# Mutating a nanobody against a DUF3806 protein

Target, a DUF3806 domain-containing protein from Alteromonadaceae: MTPKELEELMSDCAENAVKTAKDEFDVTLDFSKQSIANVDDLLLSFIDKYHDQALENEAVFTLCNIFGAYTGETMRRFVDNSQWIYDQSNPNAPYVLLGVGENTYAFAGICYERLVNNSETSVQEYFTKALANHQ

Starting nanobody: QVQLVESGGGLVQAGGSLRLSCAASGIPVTLSSMAWYRQDPGKQRALVARIRLSGKTVYDDSVKGRFTISRDNAKNTVHLQMNSLKPEDTAVYYCNAKDPVSQREYWGQGTQVTVSS

The predicted pose of the binder on its target:
Amino acid sequence: MTPKELEELMSDCAENAVKTAKDEFDVTLDFSKQSIANVDDLLLSFIDKYHDQALENEAVFTLCNIFGAYTGETMRRFVDNSQWIYDQSNPNAPYVLLGVGENTYAFAGICYERLVNNSETSVQEYFTKALANHQ
Amino acid sequence: QVQLVESGGGLVQAGGSLRLSCAASGIPVTLSSMAWYRQDPGKQRALVARIRLSGKTVYDDSVKGRFTISRDNAKNTVHLQMNSLKPEDTAVYYCNAKDPVSQREYWGQGTQVTVSS
């Protein structure tokens, strides 16, 4: 995947998060810092809503990439010199990172941690700390 | 397991309409790039219509203005409304889903559309 294709894909994912939040849950995502608190809740609400549909692991990864893209695109509004990075070191589980300067941030990975391993893991807390590194 | 099941194909006279449906299981259609492809005998599958994650749609020039792709999130289904059908629209139509990051593709079994003159 070329860098241009990845940037377009991440933008599409973030727009999908906005539409999904509004259409499915009547939640407004407006790319504000405050809206990231809603991401924590939206992740759990989506899983609860689709619990009976036996979502495959692929759908869980997709959900995390979509809301991770929203979170990363929100951060990009408040920092300079950012780019998405496509990591294929494991070809069965490629993932995305937001690069800002010399730092990388795993917003999709934090979404996954919250959903799968520890529901006390906060996307908002991670976002706030990530942003503080560049203020 | 991710599955896509097409329906709604058949025989129709030129100028008529068909509505193709693609029922998805294992993934929400609202979180996927969904598309319809066609395959002519002896040719590779060709894109007919795509609805991107953003909701933006892309159409092959030959069907623009006649075909409409849409999602029904409540039924986890994607549709292709095919209007003003022509004999050259005769083909097997396939539903396609593409995971945004892994780029993995899923295909249905196809549904035959036959347009008689």

Residues are numbered sequentially along each chain, not by an antibody scheme. The target site was mostly helical. It combined nonpolar side chains, including Leu9, Phe46, Leu55 and Ile66, with many acidic ones, including Asp12, Glu15, Asp23, Glu24 and Glu58. The binder met it with all three of its variable loops, CDR1, CDR2 and CDR3.

All structures and outcomes here are a model's predictions, plausible but untested by experiment. Each step made one mutation in the best design so far, called the reference.

## Step 1: L53D

In CDR2, the binder's Leu53 rested against target Asp12 and Asn16, and its backbone hydrogen-bonded to Asn16. The aspartate variant was predicted to bind far more weakly and was dropped. It could not be placed reliably on the target. Putting a negative charge beside Asp12 probably replaced useful packing with repulsion.

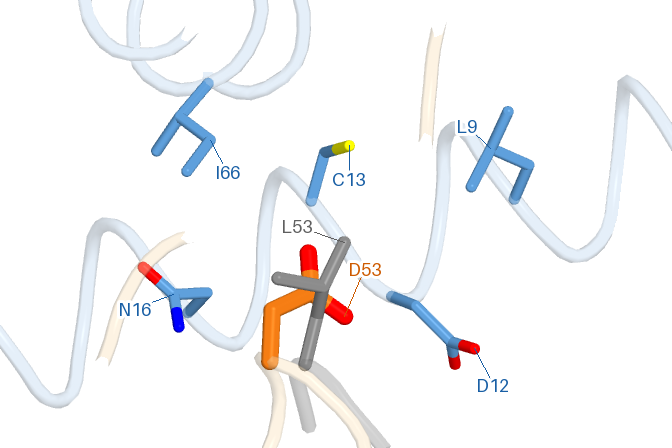
L53D laid onto the earlier pose, with the old side chain gray, the new one orange, and target Leu9, Asp12, Cys13, Asn16 and Ile66 blue. Only one of the repeated predictions is pictured each time, with dashes for its possible hydrogen bonds; the discussion ignores those that don't recur across predictions.

## Step 2: S32L

Ser32, in the binder's CDR1, had no lasting contact with the target. Leucine was superior by the score, and this variant became the reference. Leu32 made no stable contact either, but binder Ile27 now reached target Thr62 and binder Asn73 hydrogen-bonded to target Glu24, while binder Val101 lost target Val96. The benefit may have been indirect, through the shape of the loop.

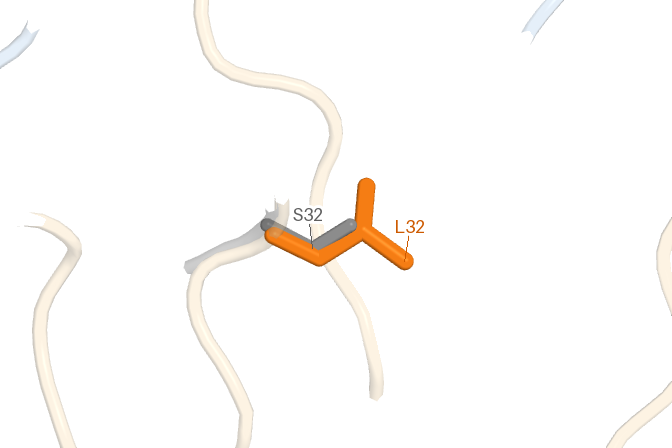
S32L, with no target residue near enough to draw.

## Step 3: T30D

The binder's Thr30, also in CDR1, hydrogen-bonded through its backbone to target Asn16. Aspartate was far inferior by the score, so threonine stayed. No dependable binding arrangement emerged, perhaps because nearby target Glu24 repelled the new carboxylate.

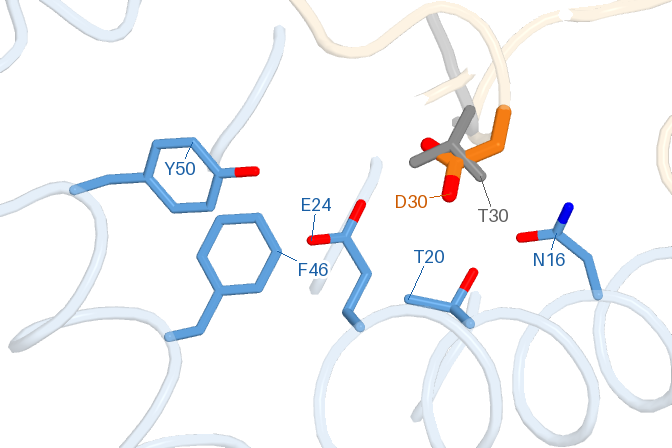
T30D with target Asn16, Thr20, Glu24, Phe46 and Tyr50.

## Step 4: P100Y

In CDR3, binder Pro100 sat against target Cys13 and Thr62. Predicted binding weakened with tyrosine, and the reference stood. Tyr100 touched target Leu9 instead, as did binder Val101, while binder Gln103 lost target Met1. Proline's compact ring and constrained backbone probably fitted this spot better than a large aromatic group.

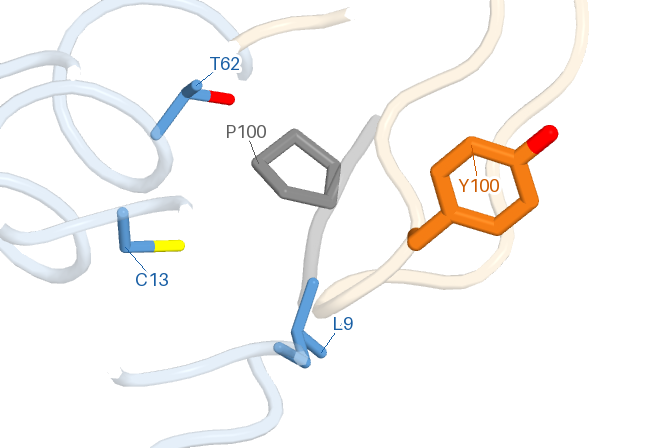
P100Y with target Leu9, Cys13 and Thr62.

## Step 5: Q103W

Further along CDR3, binder Gln103 lay against target Met1. The tryptophan variant was predicted to bind much more weakly and was discarded. Its placement was too uncertain to assign contacts, though the rigid indole may have been too bulky to replace a flexible glutamine.

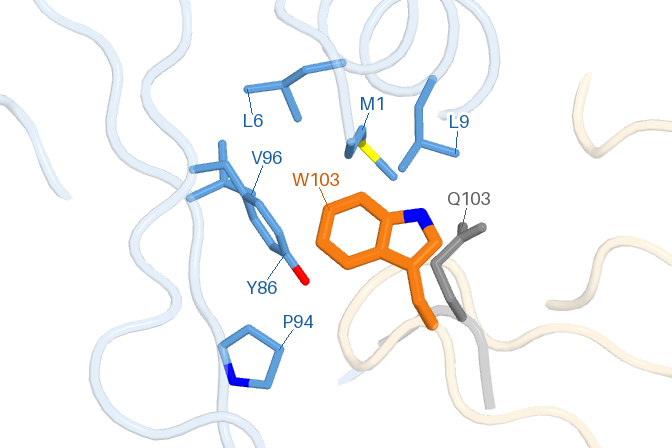
Q103W with target Met1, Leu6, Leu9, Tyr86, Pro94 and Val96.

## Step 6: R104P

The binder's Arg104, in CDR3, formed a salt bridge with target Glu58. Proline was inferior by the score and was not kept. It had no persistent target contact, and binder Asn73 and Gln103 lost target Glu24 and Met1, respectively. Removing the charge pair was the likely cost, possibly compounded by a stiffer backbone.

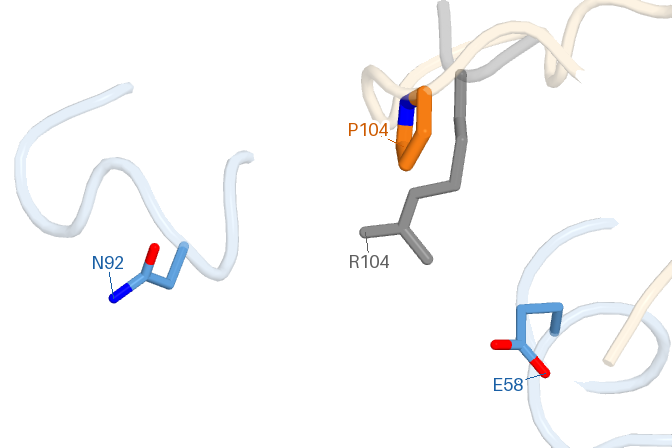
R104P with target Glu58 and Asn92.

## Step 7: T30R

Binder Thr30 still offered only its backbone hydrogen bond to target Asn16. With arginine, the design was predicted to bind far more tightly, and T30R joined S32L in the reference. Arg30 kept the backbone bond, hydrogen-bonded to target Thr20, lay along Thr20 and Glu24, and formed salt bridges with Asp23 and Glu24. Binder Val2 and Pro100 also gained target Glu56 and Leu9, respectively, although binder Asn73 lost its bond to Glu24. A long, positive side chain apparently suited this acidic patch, which would also explain why aspartate fared poorly.

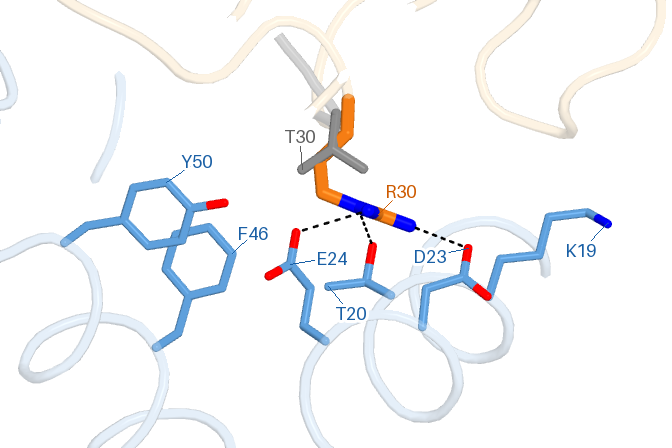
T30R with target Lys19, Thr20, Asp23, Glu24, Phe46 and Tyr50.

## Step 8: P28L

In CDR1, binder Pro28 nestled against target Phe46, Tyr50 and Leu55. Leucine was about equal by the score, so proline remained. Leu28 touched the same three residues, but binder Ile27 lost target Ala59 and Thr62, and binder Leu31 lost target Ile66. This hydrophobic patch seemed to accept either nonpolar side chain.

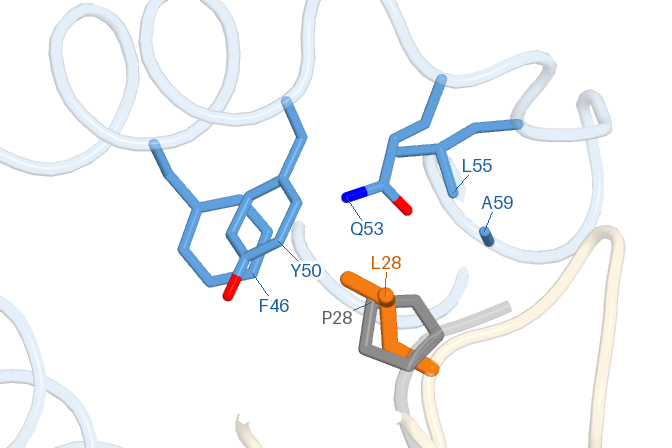
P28L with target Phe46, Tyr50, Gln53, Leu55 and Ala59.

## Step 9: K56R

Lys56, in the binder's CDR2, did not consistently touch the target. Arginine left predicted binding essentially unchanged and was not adopted. It did form salt bridges with target Asp12 and Glu15, so the contacts alone did not explain the result. Surface charge pairs can cost as much in lost hydration and flexibility as they return.

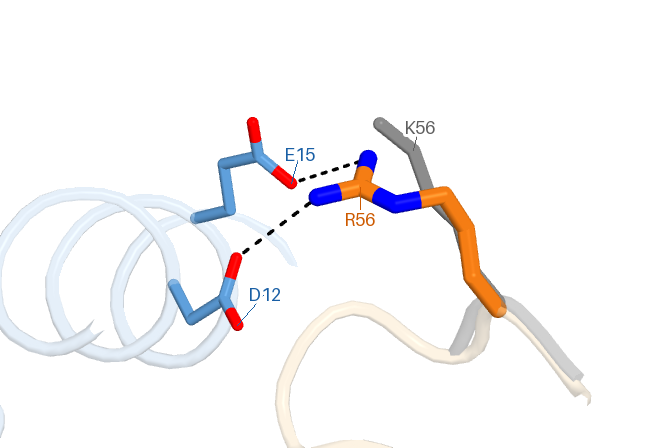
K56R with target Asp12 and Glu15.

## Step 10: Y106I

At the end of CDR3, binder Tyr106 only grazed target Glu58. The isoleucine variant was comparable by the score, leaving the reference in place. Ile106 had no regular target partner, and binder Leu31 lost a contact with target Thr62. Position 106 probably contributed little to the interface.

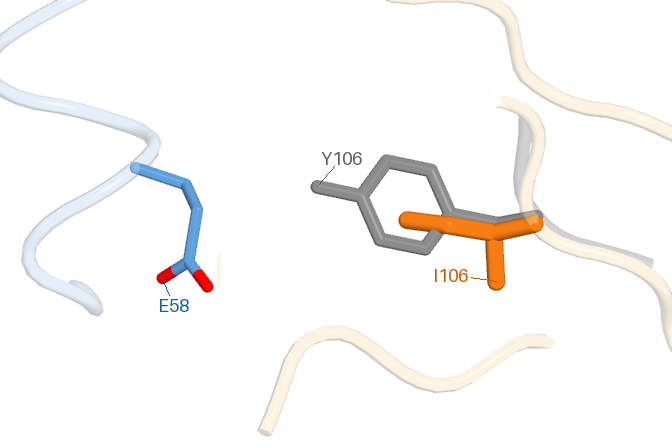
Y106I with target Glu58.

## Step 11: L31W

The binder's Leu31, in CDR1, was tucked among target Phe46, Thr62, Leu63 and Ile66. The tryptophan variant was predicted to bind more weakly, so leucine stayed. Trp31 retained all four partners and added hydrogen bonds to target Asn16 and Thr20, along with packing against Thr20. However, binder Pro28 and Arg30 lost their packing against target Phe46 and Glu24, respectively. The larger ring may have made its contacts at its neighbors' expense.

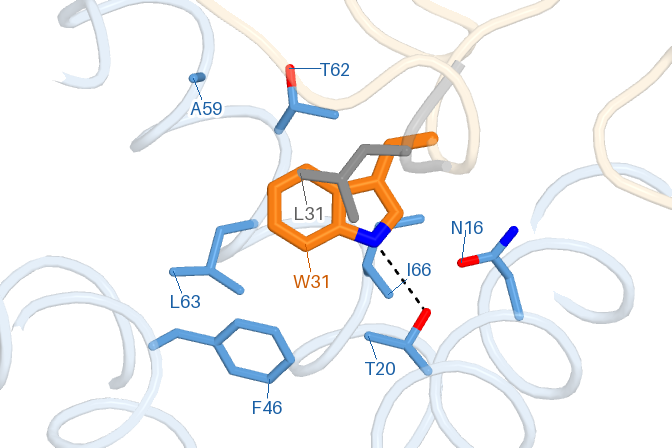
L31W with target Asn16, Thr20, Phe46, Thr62, Leu63 and Ile66.

## Step 12: R30G

Binder Arg30 engaged target Thr20, Asp23 and Glu24 with its side chain, and Asn16 with its backbone. By the score, glycine was far inferior, and arginine was retained. Gly30 kept only the backbone bond, while binder Ser102 gained target Pro94. This supported the inference that arginine's side chain supplied its benefit, although glycine may also have loosened the loop.

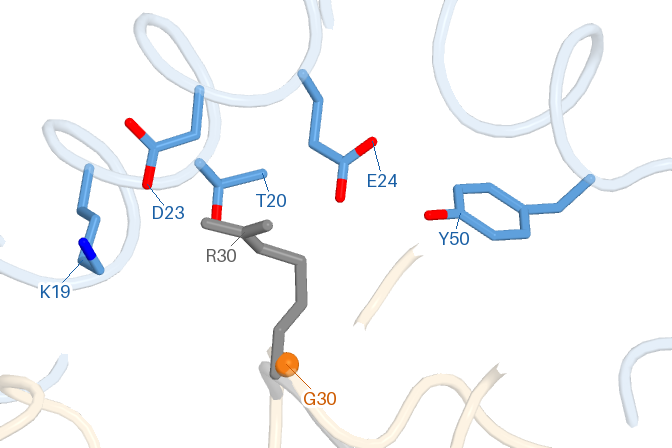
R30G with target Lys19, Thr20, Asp23, Glu24 and Tyr50.

## Step 13: V101L

In CDR3, binder Val101 touched target Asn65, Tyr95 and Val96, and its backbone hydrogen-bonded to Tyr86. Weaker binding was predicted for leucine, which was set aside. Leu101 kept the bond and added packing against target Leu9 and Tyr86, but lost Tyr95. Binder Ser102 gained target Pro94, whereas binder Pro100 and Leu31 lost target Cys13 and Thr62, respectively. The longer side chain probably nudged the loop out of its close fit.

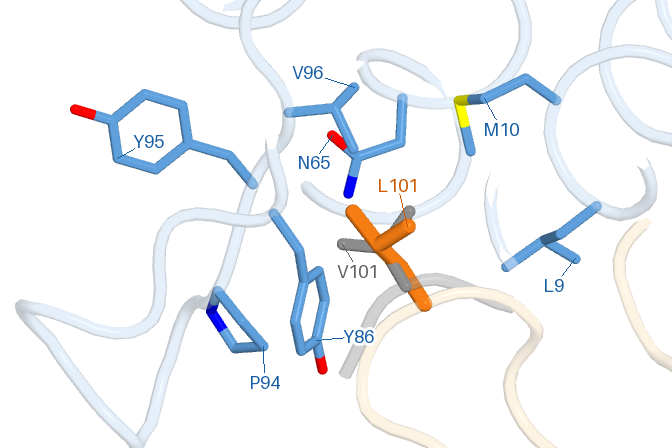
V101L with target Leu9, Asn65, Tyr86, Pro94, Tyr95 and Val96.

## Step 14: D99L

The binder's Asp99, in CDR3, hydrogen-bonded to target Thr62. The leucine variant was predicted to bind more tightly and became the reference. Leu99 gave up that bond and leaned against target Glu58. Elsewhere, binder Ser54 gained target Asp12, and binder Leu31 lost Thr62. Removing a negative charge near Glu58 while adding packing probably outweighed the lost hydrogen bond.

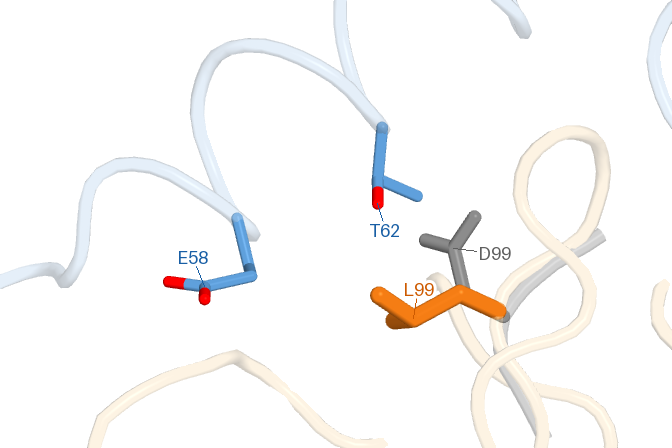
D99L with target Glu58 and Thr62.

## Step 15: L99I

Binder Leu99 had target Glu58 as its packing partner. Isoleucine was roughly level by the score, so leucine was kept. Ile99 also lay against Glu58. Binder Tyr106 gained a hydrogen bond to that residue and binder Leu31 regained target Thr62, while binder Ser54 lost target Asp12 and binder Pro100 lost target Leu9 and Cys13. Being nonpolar seemed to matter more here than where the side chain branched.

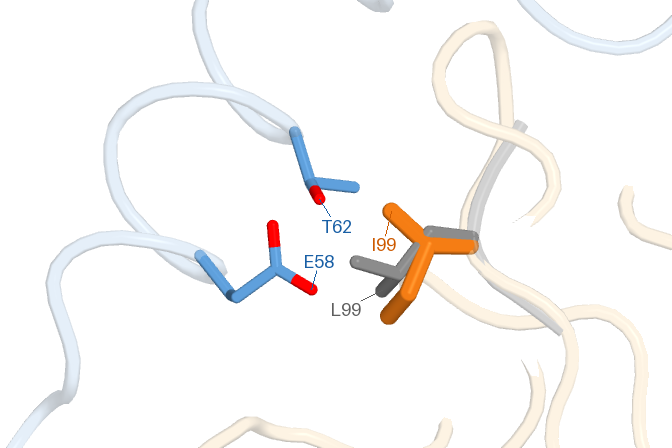
L99I with target Glu58 and Thr62.

## What the target wants from a binder

The best design carried S32L, T30R and D99L. It was far superior to the start by the score, and its interface was modelled with confidence.

Final nanobody: QVQLVESGGGLVQAGGSLRLSCAASGIPVRLLSMAWYRQDPGKQRALVARIRLSGKTVYDDSVKGRFTISRDNAKNTVHLQMNSLKPEDTAVYYCNAKLPVSQREYWGQGTQVTVSS

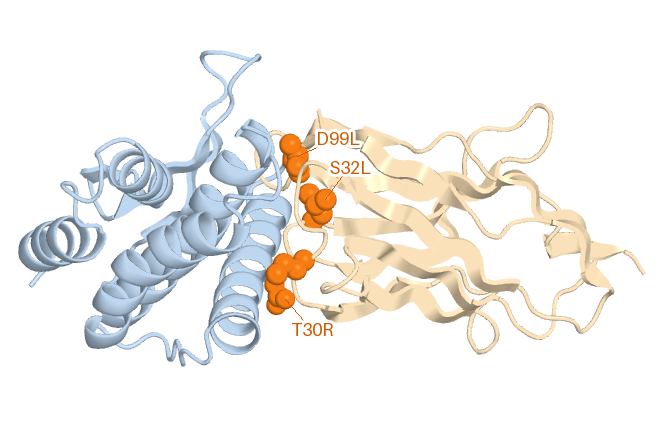
The final complex, with the target pale blue, the binder pale orange and the mutated side chains as orange spheres.

Above all, the predictions favored a long, positive side chain at binder position 30, where arginine reached target Asp23 and Glu24. Around it, they favored nonpolar residues of moderate size: proline or leucine at 28 and leucine at 31, facing the patch around target Phe46, and leucine at 32, which seemed to help indirectly.

In the binder's other loops, they favored keeping Leu53 against target Asp12 and Asn16, and keeping the compact Pro100 and Val101. Target Glu58 was best met by leucine or isoleucine at binder position 99, together with the salt bridge from Arg104.

The predictions argued against aspartate at binder positions 30, 53 and 99, all near target acids, against bulkier side chains at 31, 100, 101 and 103, and against proline at 104.